Mutating a nanobody against a CENP-V/GFA domain protein

The target is a CENP-V/GFA domain-containing protein from Sphingomonadales, possibly just one domain of it: MKEVAGRPVNGSCLCGAFHFQVLGTLDNVRLCHCDLCRRGNGSAFSANCRVPRSGFTVLKDAGTLRRYESSPGAWRVFCGQCGSPAYSEVENDPDHIRIRLGTLEREASAKIVAHVWVGSKAAWDLIEDSLPCFQEAADPPMEARQC

The starting nanobody is: EVQLQASGGGLVQAGGSLRLSCAASGRTSSSLAMAWFRQAPGKEREFVTAISVPYGSPSYTDSVKGRFTISRDNAKNTVYLEMNSLKPEDTAVYYCATNDGGNGGGYKRPEGYKYWGQGTQVTVSS

Backbone model:
């Protein structure tokens, strides 16, 4: 299937109980190395994209979605059946969600723009790309640092 | 290394108000949350409130919701706790804490925090 700009991108959890679509471009993907992202995903980092909630549609009622408040006012939503991380919600940013790109169909088009929270990067992980690295979040603008 | 200095405690009558401050210095770039815990005599240290460093969102234990407000001044690396409608059961030593992003343990448990300030005593008389 050929992806066209503006067409929905499909995603699901590992077991398939939860399906969704995201409308819009995934052009600001961040690789987050903070402790919460590493532990929450069981990985070296989390690939996240902040998208408007209005462009996010649940296609299949998971019934099994669970939420964990991993920091004050920040909720990690995951499938309670298979454990797949799906997205996060932030109380102070209610009109957006942060999609875990691992849930997206393989063919989804996305642009990774930065590594963030690299001060918390796992020692066994190695960054070998040329993307900018930020010690904390890159929202608002911050001076990039070499990795 | 992060150093935390808590201040603002004191003696106040029930129904009164106090404002606590916690100034952070040193390497705070990895902190994900700043929190207040309290410990009454003979009791374990308990969670009171925390604020998300990246997002500024607060969380409160049930017994202080609506009475306490946490805020953060990012420019000064200082966290404040406004305590209103104080009750005798709020009497405790109040500790501020922050993590360095590597501890685990969650944000509502003392194990989730690596750096701790000196306590400041809050006493609420009936």
């Amino acid at each position: 299937m050929k992806e066209v700009a503006g067409r929905p991108v499909n995603g699901s959890c590992l077991c398939g109980a939860f399906h969704f679509q995201v409308l819009g471009t995934l052009d600001n993907v961040r690789l987050c190395h903070c402790d919460l992202c590493r532990r929450g995903n069981g990985s070296a980092f989390s690939a996240n994209c902040r998208v408007p909630r209005s462009g996010f549609t649940v296609l299949k009622d998971a019934g099994t979605l669970r939420r964990y408040e991993s920091s004050p006012g920040a909720w990690r939503v995951f499938c309670g059946q298979c454990g797949s991380p799906a997205y996060s919600e932030v109380e102070n940013d209610p009109d957006h969600i942060r999609i875990r790109l691992g849930t997206l169909e393989r063919e989804a088009s996305a642009k990774i723009v930065a590594h963030v929270w690299v001060g918390s990067k796992a020692a066994w992980d190695l960054i070998e790309d040329s993307l900018p690295c930020f010690q904390e979040a890159a929202d608002p603008p911050m001076e990039a640092r070499q990795c | 290394e992060v150093q935390l200095q808590a201040s603002g405690g004191g003696l106040v009558q029930a129904g009164g108000s106090l404002r606590l401050s916690c100034a952070a210095s040193g390497r705070t770039s990895s902190s994900l949350a700043m929190a207040w815990f309290r410990q009454a005599p003979g009791k374990e240290r308990e969670f009171v409130t925390a604020i998300s460093v990246p997002y500024g969102s607060p969380s409160y234990t049930d017994s202080v919701k609506g009475r306490f407000t946490i805020s953060r001044d990012n420019a000064k690396n200082t966290v404040y706790l406004e305590m209103n409608s104080l009750k005798p059961e709020d009497t405790a030593v109040y500790y501020c804490a922050t993590n360095d992003g590597g501890n685990g343990g969650g944000y509502k448990r003392p194990e989730g925090y690596k750096y701790w300030g000196q306590g400041t005593q809050v006493t609420v008389s009936s």

The target's site includes a stretch from Y68 to A74, a neighboring patch at V90 and N92, and a surface formed by C34, D35, L36, R39 and W117. At the start, the binder's CDR1 meets that last surface, CDR2 reaches W117, P72 to A74, V90 and N92, and CDR3 lies beside E69, S71 and P72. Residues are numbered sequentially along each chain, not by an antibody scheme.

Every structure and binding effect here is computed, and none has been measured. Each variant is made from, and compared with, the parent sequence, meaning the best design so far. All mutations are in the binder.

1. What does A50G+K108D do, in CDR2 and CDR3? Predicted affinity falls, and the parent stays. A50 grazes the target's P72 and K108 grazes its E69, but the variant cannot be placed reliably. Putting an acid near E69 may be unfavorable, though the two mutations cannot be separated.

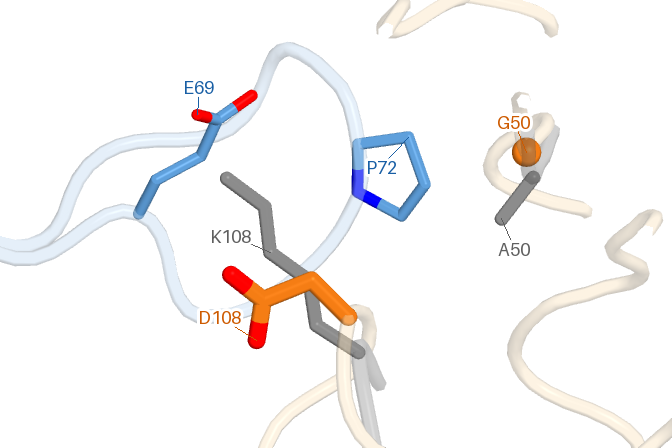
A50G+K108D near the target's E69 and P72, with old side chains gray, new ones orange and target residues blue. Each close-up shows one of several predicted models, with close polar atoms joined by dashes; the text counts only contacts that most of the models share.

2. How does P54M fare in CDR2? It is predicted to bind more tightly and becomes the parent sequence. Proline rests against the target's W117, while methionine keeps that contact and also reaches C34. A longer, flexible nonpolar side chain probably covers this hydrophobic surface better.

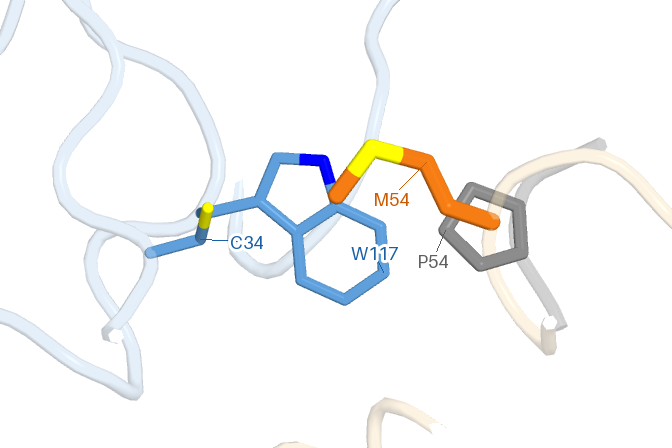
P54M with the target's C34 and W117.

3. What about L32W+G104T, in CDR1 and CDR3? Predicted affinity is essentially unchanged, so neither is kept. Tryptophan retains leucine's contact with the target's L36 but trades W117 for S71, apparently an even exchange. Position 104 makes no lasting contact as either residue.

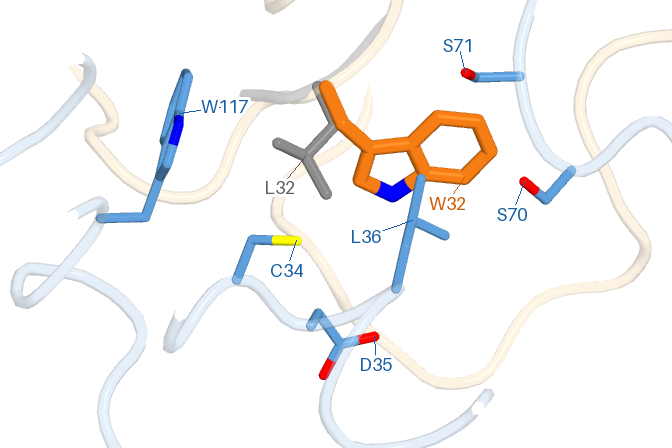
L32W among the target's C34, D35, L36, S70, S71 and W117.

4. What happens with A33T+S57T+Y107F, one mutation in each CDR? This is a predicted gain, and all three enter the parent sequence. T33 touches the target's P72, which alanine did not steadily reach. T57 keeps serine's hydrogen bond to the P72 backbone and adds contact with G73 and N92. F107 gives up tyrosine's hydrogen bond to E69, but still lies along E69, S71 and P72 and adds S70. Closer packing may explain the gain, though no single mutation can claim it.

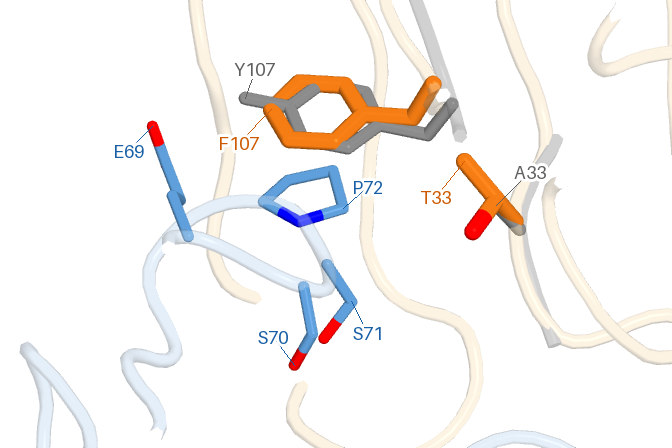
Y107F and A33T with the target's E69, S70, S71 and P72.

5. Where does T57W+G102K+F107I lead? To a large predicted loss, and it is dropped. W57 touches only the target's N92, losing G73 and the bond to P72, and I107 loses S70. The backbone bond from G102 to D35 also goes, and lysine brings a positive charge close to the target's R39. A new hydrogen bond from the binder's N103 to Y68 evidently does not compensate.

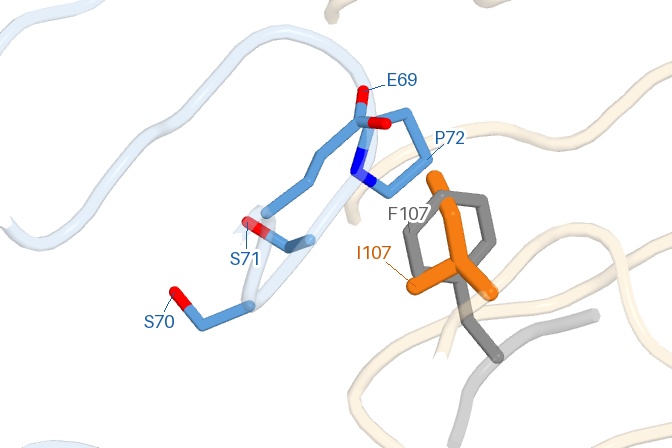
F107I beside the target's E69, S70, S71 and P72.

6. And M54I+T57F+F107I? The variant is predicted to bind far more weakly and is set aside. It yields no trustworthy complex, so its contacts are unknown. We can only note that it replaces three contacting residues at once, including T57, whose hydroxyl phenylalanine lacks.

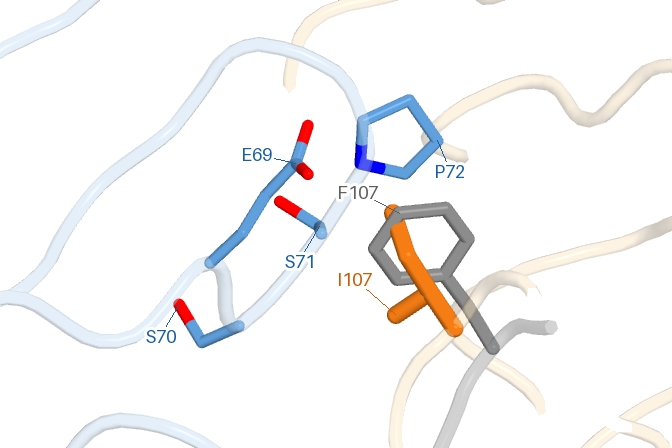
F107I with the target's E69, S70, S71 and P72.

7. What follows from L32R+I51F+F107V? Predicted affinity falls sharply, leaving the parent in place. L32 nestles against the target's C34, L36 and W117, whereas arginine holds none of them, plausibly because a charge suits that nonpolar patch poorly. The smaller V107 keeps S71 and P72 but loses E69 and S70. Position 51 only skims P72 either way, and the binder's Y55 picks up S71.

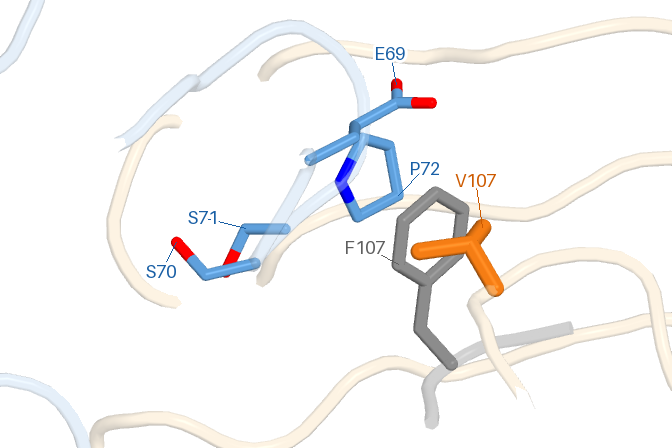
F107V next to the target's E69, S70, S71 and P72.

8. How does L32V+T57E+F107M compare? It is predicted to be very harmful and is not kept. No reliable binding arrangement emerges, so contacts cannot explain it. The mutations shorten a hydrophobic side chain, put a charge where threonine bonded to the target's backbone and remove an aromatic ring, and any of these could matter.

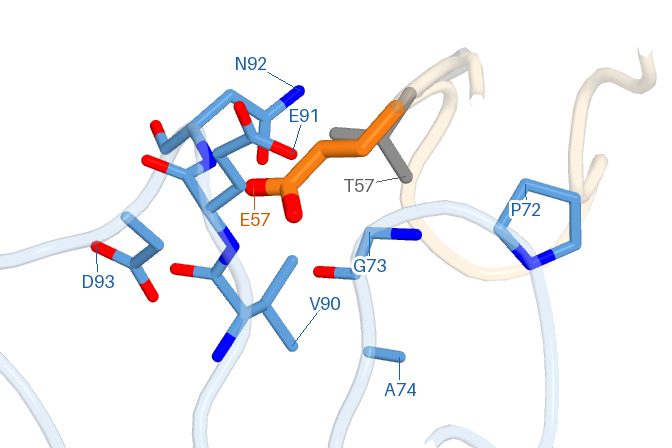
T57E, laid onto the parent's pose, with the target's P72, G73, A74, V90, E91, N92 and D93.

9. What of T57N+F107H? This variant is predicted to bind more weakly, so the parent stands. N57 still touches the target's G73 and N92, but hydrogen bonds to N92 instead of the P72 backbone. H107 retains only P72 of the stretch that phenylalanine covered. The binder's S29 gains bonds to G119 and S120, which seem not to repay these losses.

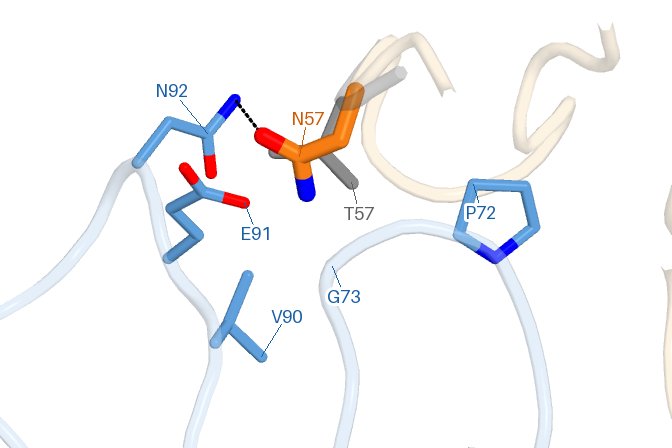
T57N among the target's P72, G73, V90, E91 and N92.

10. What does N103R do in CDR3? It is predicted to be harmless, but brings no gain and is not adopted. Asparagine has no consistent partner, and arginine only brushes the target's D35 and R39. The position probably lies too far out to matter much.

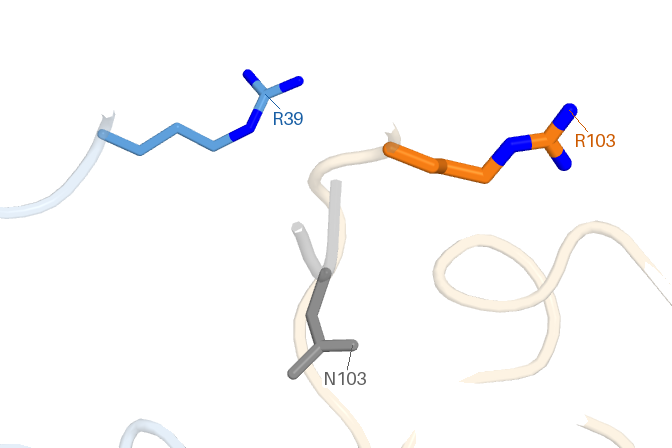
N103R near the target's R39, with the old binder laid onto the new pose.

11. How about S59A+G106S, in CDR2 and CDR3? Predicted affinity rises, and this becomes the parent sequence. Position 59 sits against the target's P72 before and after, and position 106 stays at the fringe of Y68. Alanine may suit the nonpolar proline ring better, or serine may stiffen the loop, but the unchanged contacts do not settle it.

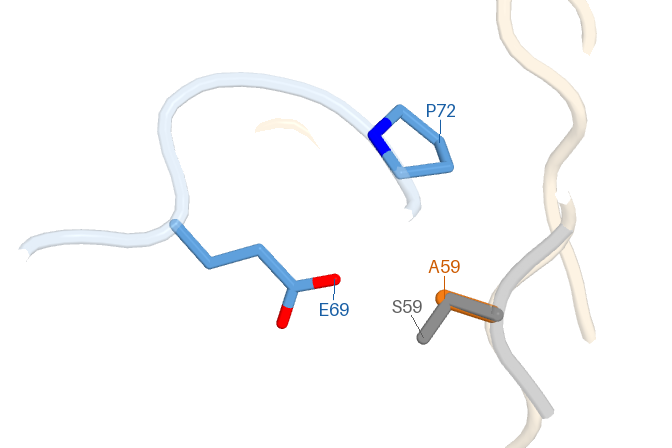
S59A with the target's E69 and P72.

12. What comes of S29A+I51A+G101S, spread over the three CDRs? A large predicted loss, so none is kept. A29 loses serine's faint contact with the target's W117 and E136, A51 still skims P72, and position 101 moves from the edge of D35 onto W117. The whole binder shifts, separating L32 from L36 and W117 and breaking the bond from T57 to P72. Small peripheral changes can apparently unseat the central contacts.

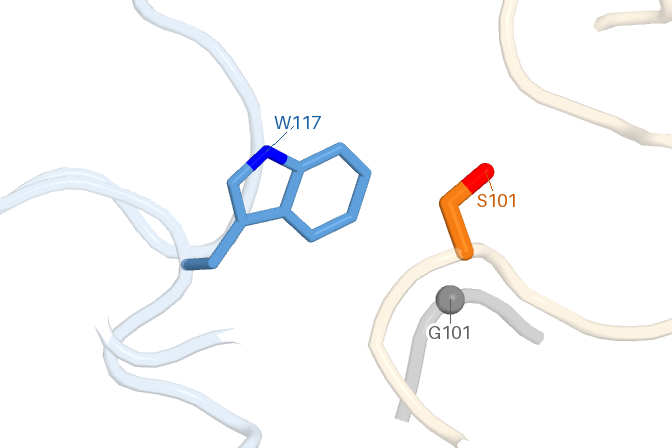
G101S beside the target's W117, with the old binder laid onto the new pose.

13. How does Y55I+G102R turn out? The pair is predicted to be harmful and is discarded. I55 keeps tyrosine's contacts with the target's A74 and V90 and its backbone bond to N92. R102 lies against the target's R39, another positive residue, without the backbone bond that glycine made to it. F107 also loses S70, while S29 gains bonds to G119 and S120. Either mutation could be responsible.

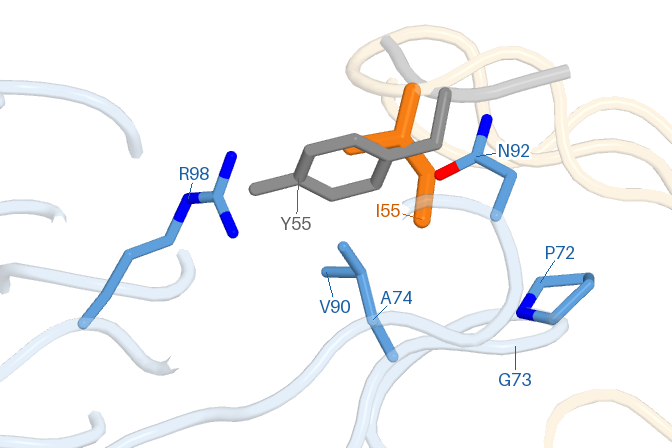
Y55I among the target's P72, G73, A74, V90, N92 and R98.

14. And S29H+I51Y, in CDR1 and CDR2? Predicted affinity falls, and the parent remains. H29 adds the target's Q135 to serine's glancing contacts with W117 and E136, while Y51 grazes P72 just as isoleucine does. These contacts do not account for the loss.

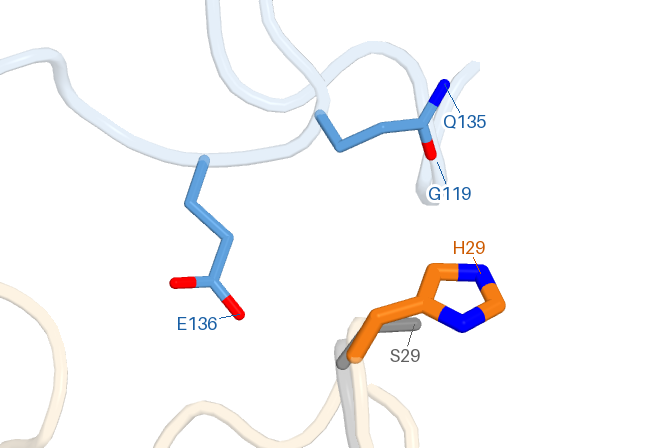
H29 from S29H near the target's G119, Q135 and E136.

15. What does P58Y+F107H bring? It is predicted to bind much more weakly and is dropped. Position 58 remains on the margins of the target's P72, G73 and E91, and H107 loses S70. The binder's G104 gains a backbone bond to Y68, but G102 loses its bond to R39. The smaller, more polar ring may fit less well, and removing proline may loosen CDR2.

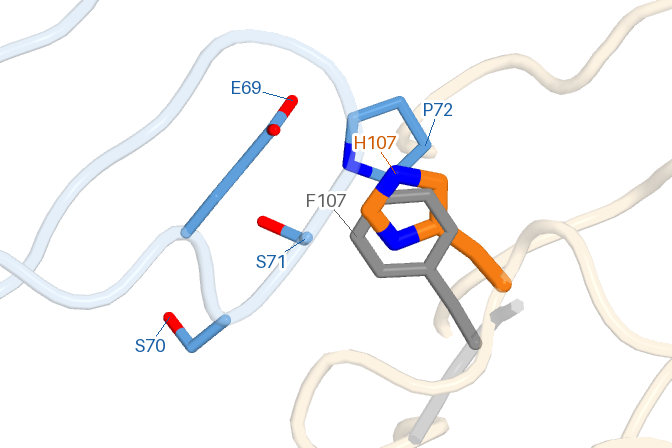
F107H along the target's E69, S70, S71 and P72.

16. What happens with Y55L alone? It gives a predicted loss, so tyrosine stays. Leucine keeps the target's V90 and the backbone bond to N92 but no longer reaches A74. Since the variant with isoleucine kept A74 and also fell back, the broad aromatic ring may matter more than that one contact.

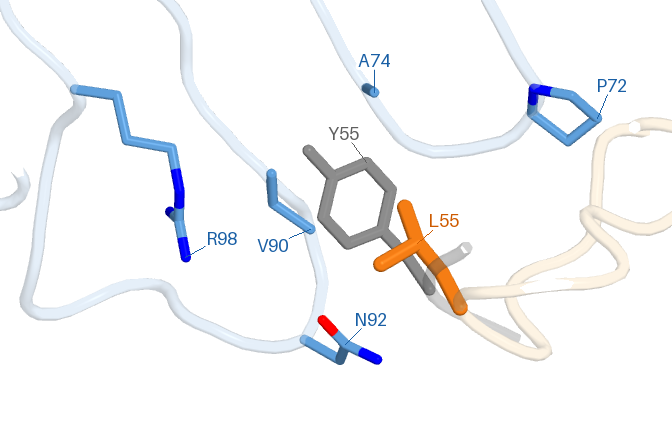
Y55L with the target's P72, A74, V90, N92 and R98.

17. Where does Y55K+G102A+K108D leave us? Predicted affinity drops steeply, and the parent holds. K55 keeps a backbone bond with the target's N92, but loses A74 and V90 and sits near the positive R98. A102 bonds to D35 instead of R39, and D108 forfeits the salt bridge that lysine now makes with E69. CDR2 also rearranges: V53 replaces M54 at W117, G56 bonds to N92, and T57 leaves P72 and N92 for E91. Poorly matched charges are a plausible cause.

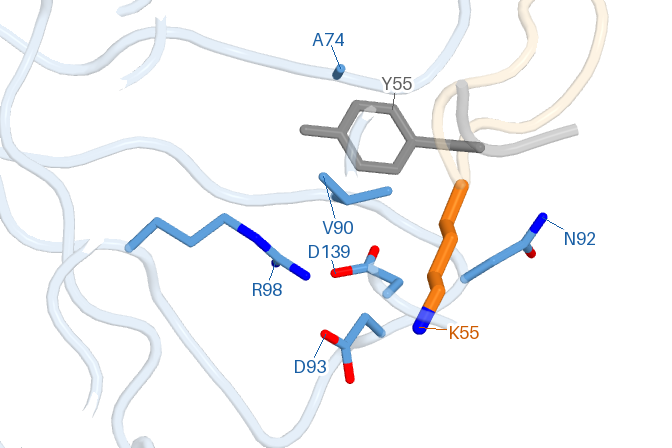
Y55K among the target's A74, V90, N92, D93, R98 and D139.

18. What is the effect of I51K+A59I in CDR2? The pair is predicted to be very harmful and is not kept. K51 still skims the target's P72, and I59 still rests against it. However, T57 swaps its bond to the P72 backbone for one to N92, though it touches P72, and G102 loses its bond to R39. Extra bulk beside the proline may disturb the fit.

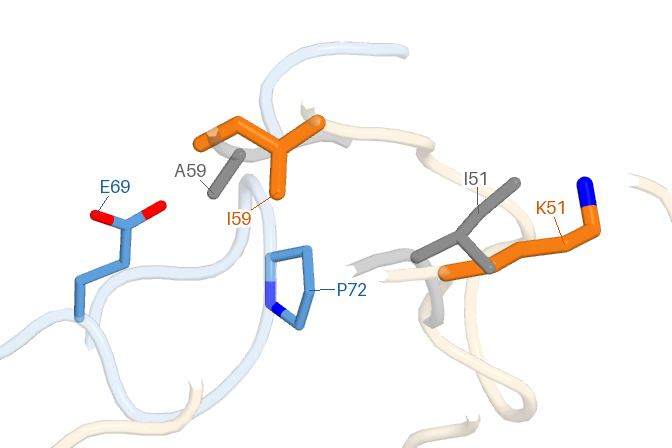
A59I and I51K near the target's E69 and P72.

The best design overall is variant 11, carrying A33T+P54M+S57T+S59A+Y107F+G106S. It is predicted to bind far more tightly than the start, with a confidently modelled interface. Its sequence is: EVQLQASGGGLVQAGGSLRLSCAASGRTSSSLTMAWFRQAPGKEREFVTAISVMYGTPAYTDSVKGRFTISRDNAKNTVYLEMNSLKPEDTAVYYCATNDGGNGGSFKRPEGYKYWGQGTQVTVSS

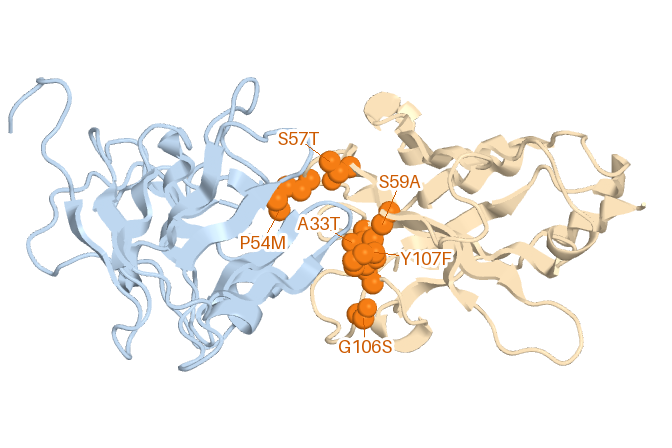
The final complex, with the target pale blue, the binder pale orange and side chains that differ from the start as orange spheres.

So what does this target want? The predictions favor a close fit around its P72, with the binder's T33 and a small residue such as A59 against the ring, T57 hydrogen bonded to the backbone, and F107 lying along E69 to P72. They favor hydrophobic side chains at 32 and 54, leucine and methionine here, for the surface around C34, L36 and W117. Position 55 does best as tyrosine over A74 and V90, its backbone bonded to N92. Glycine at 102 offers its backbone to R39, and lysine at 108 pairs with E69.

The predictions argue against positive charges at 32, 55 or 102, an acid at 108, bulk at 57 or 59, smaller or nonaromatic replacements for F107, and changes to I51 despite its slight contact. Most of these appear only in combination, so the individual blame is uncertain. The preferences for methionine over proline at 54 and tyrosine over leucine at 55 are the best supported, because each rests on a single mutation.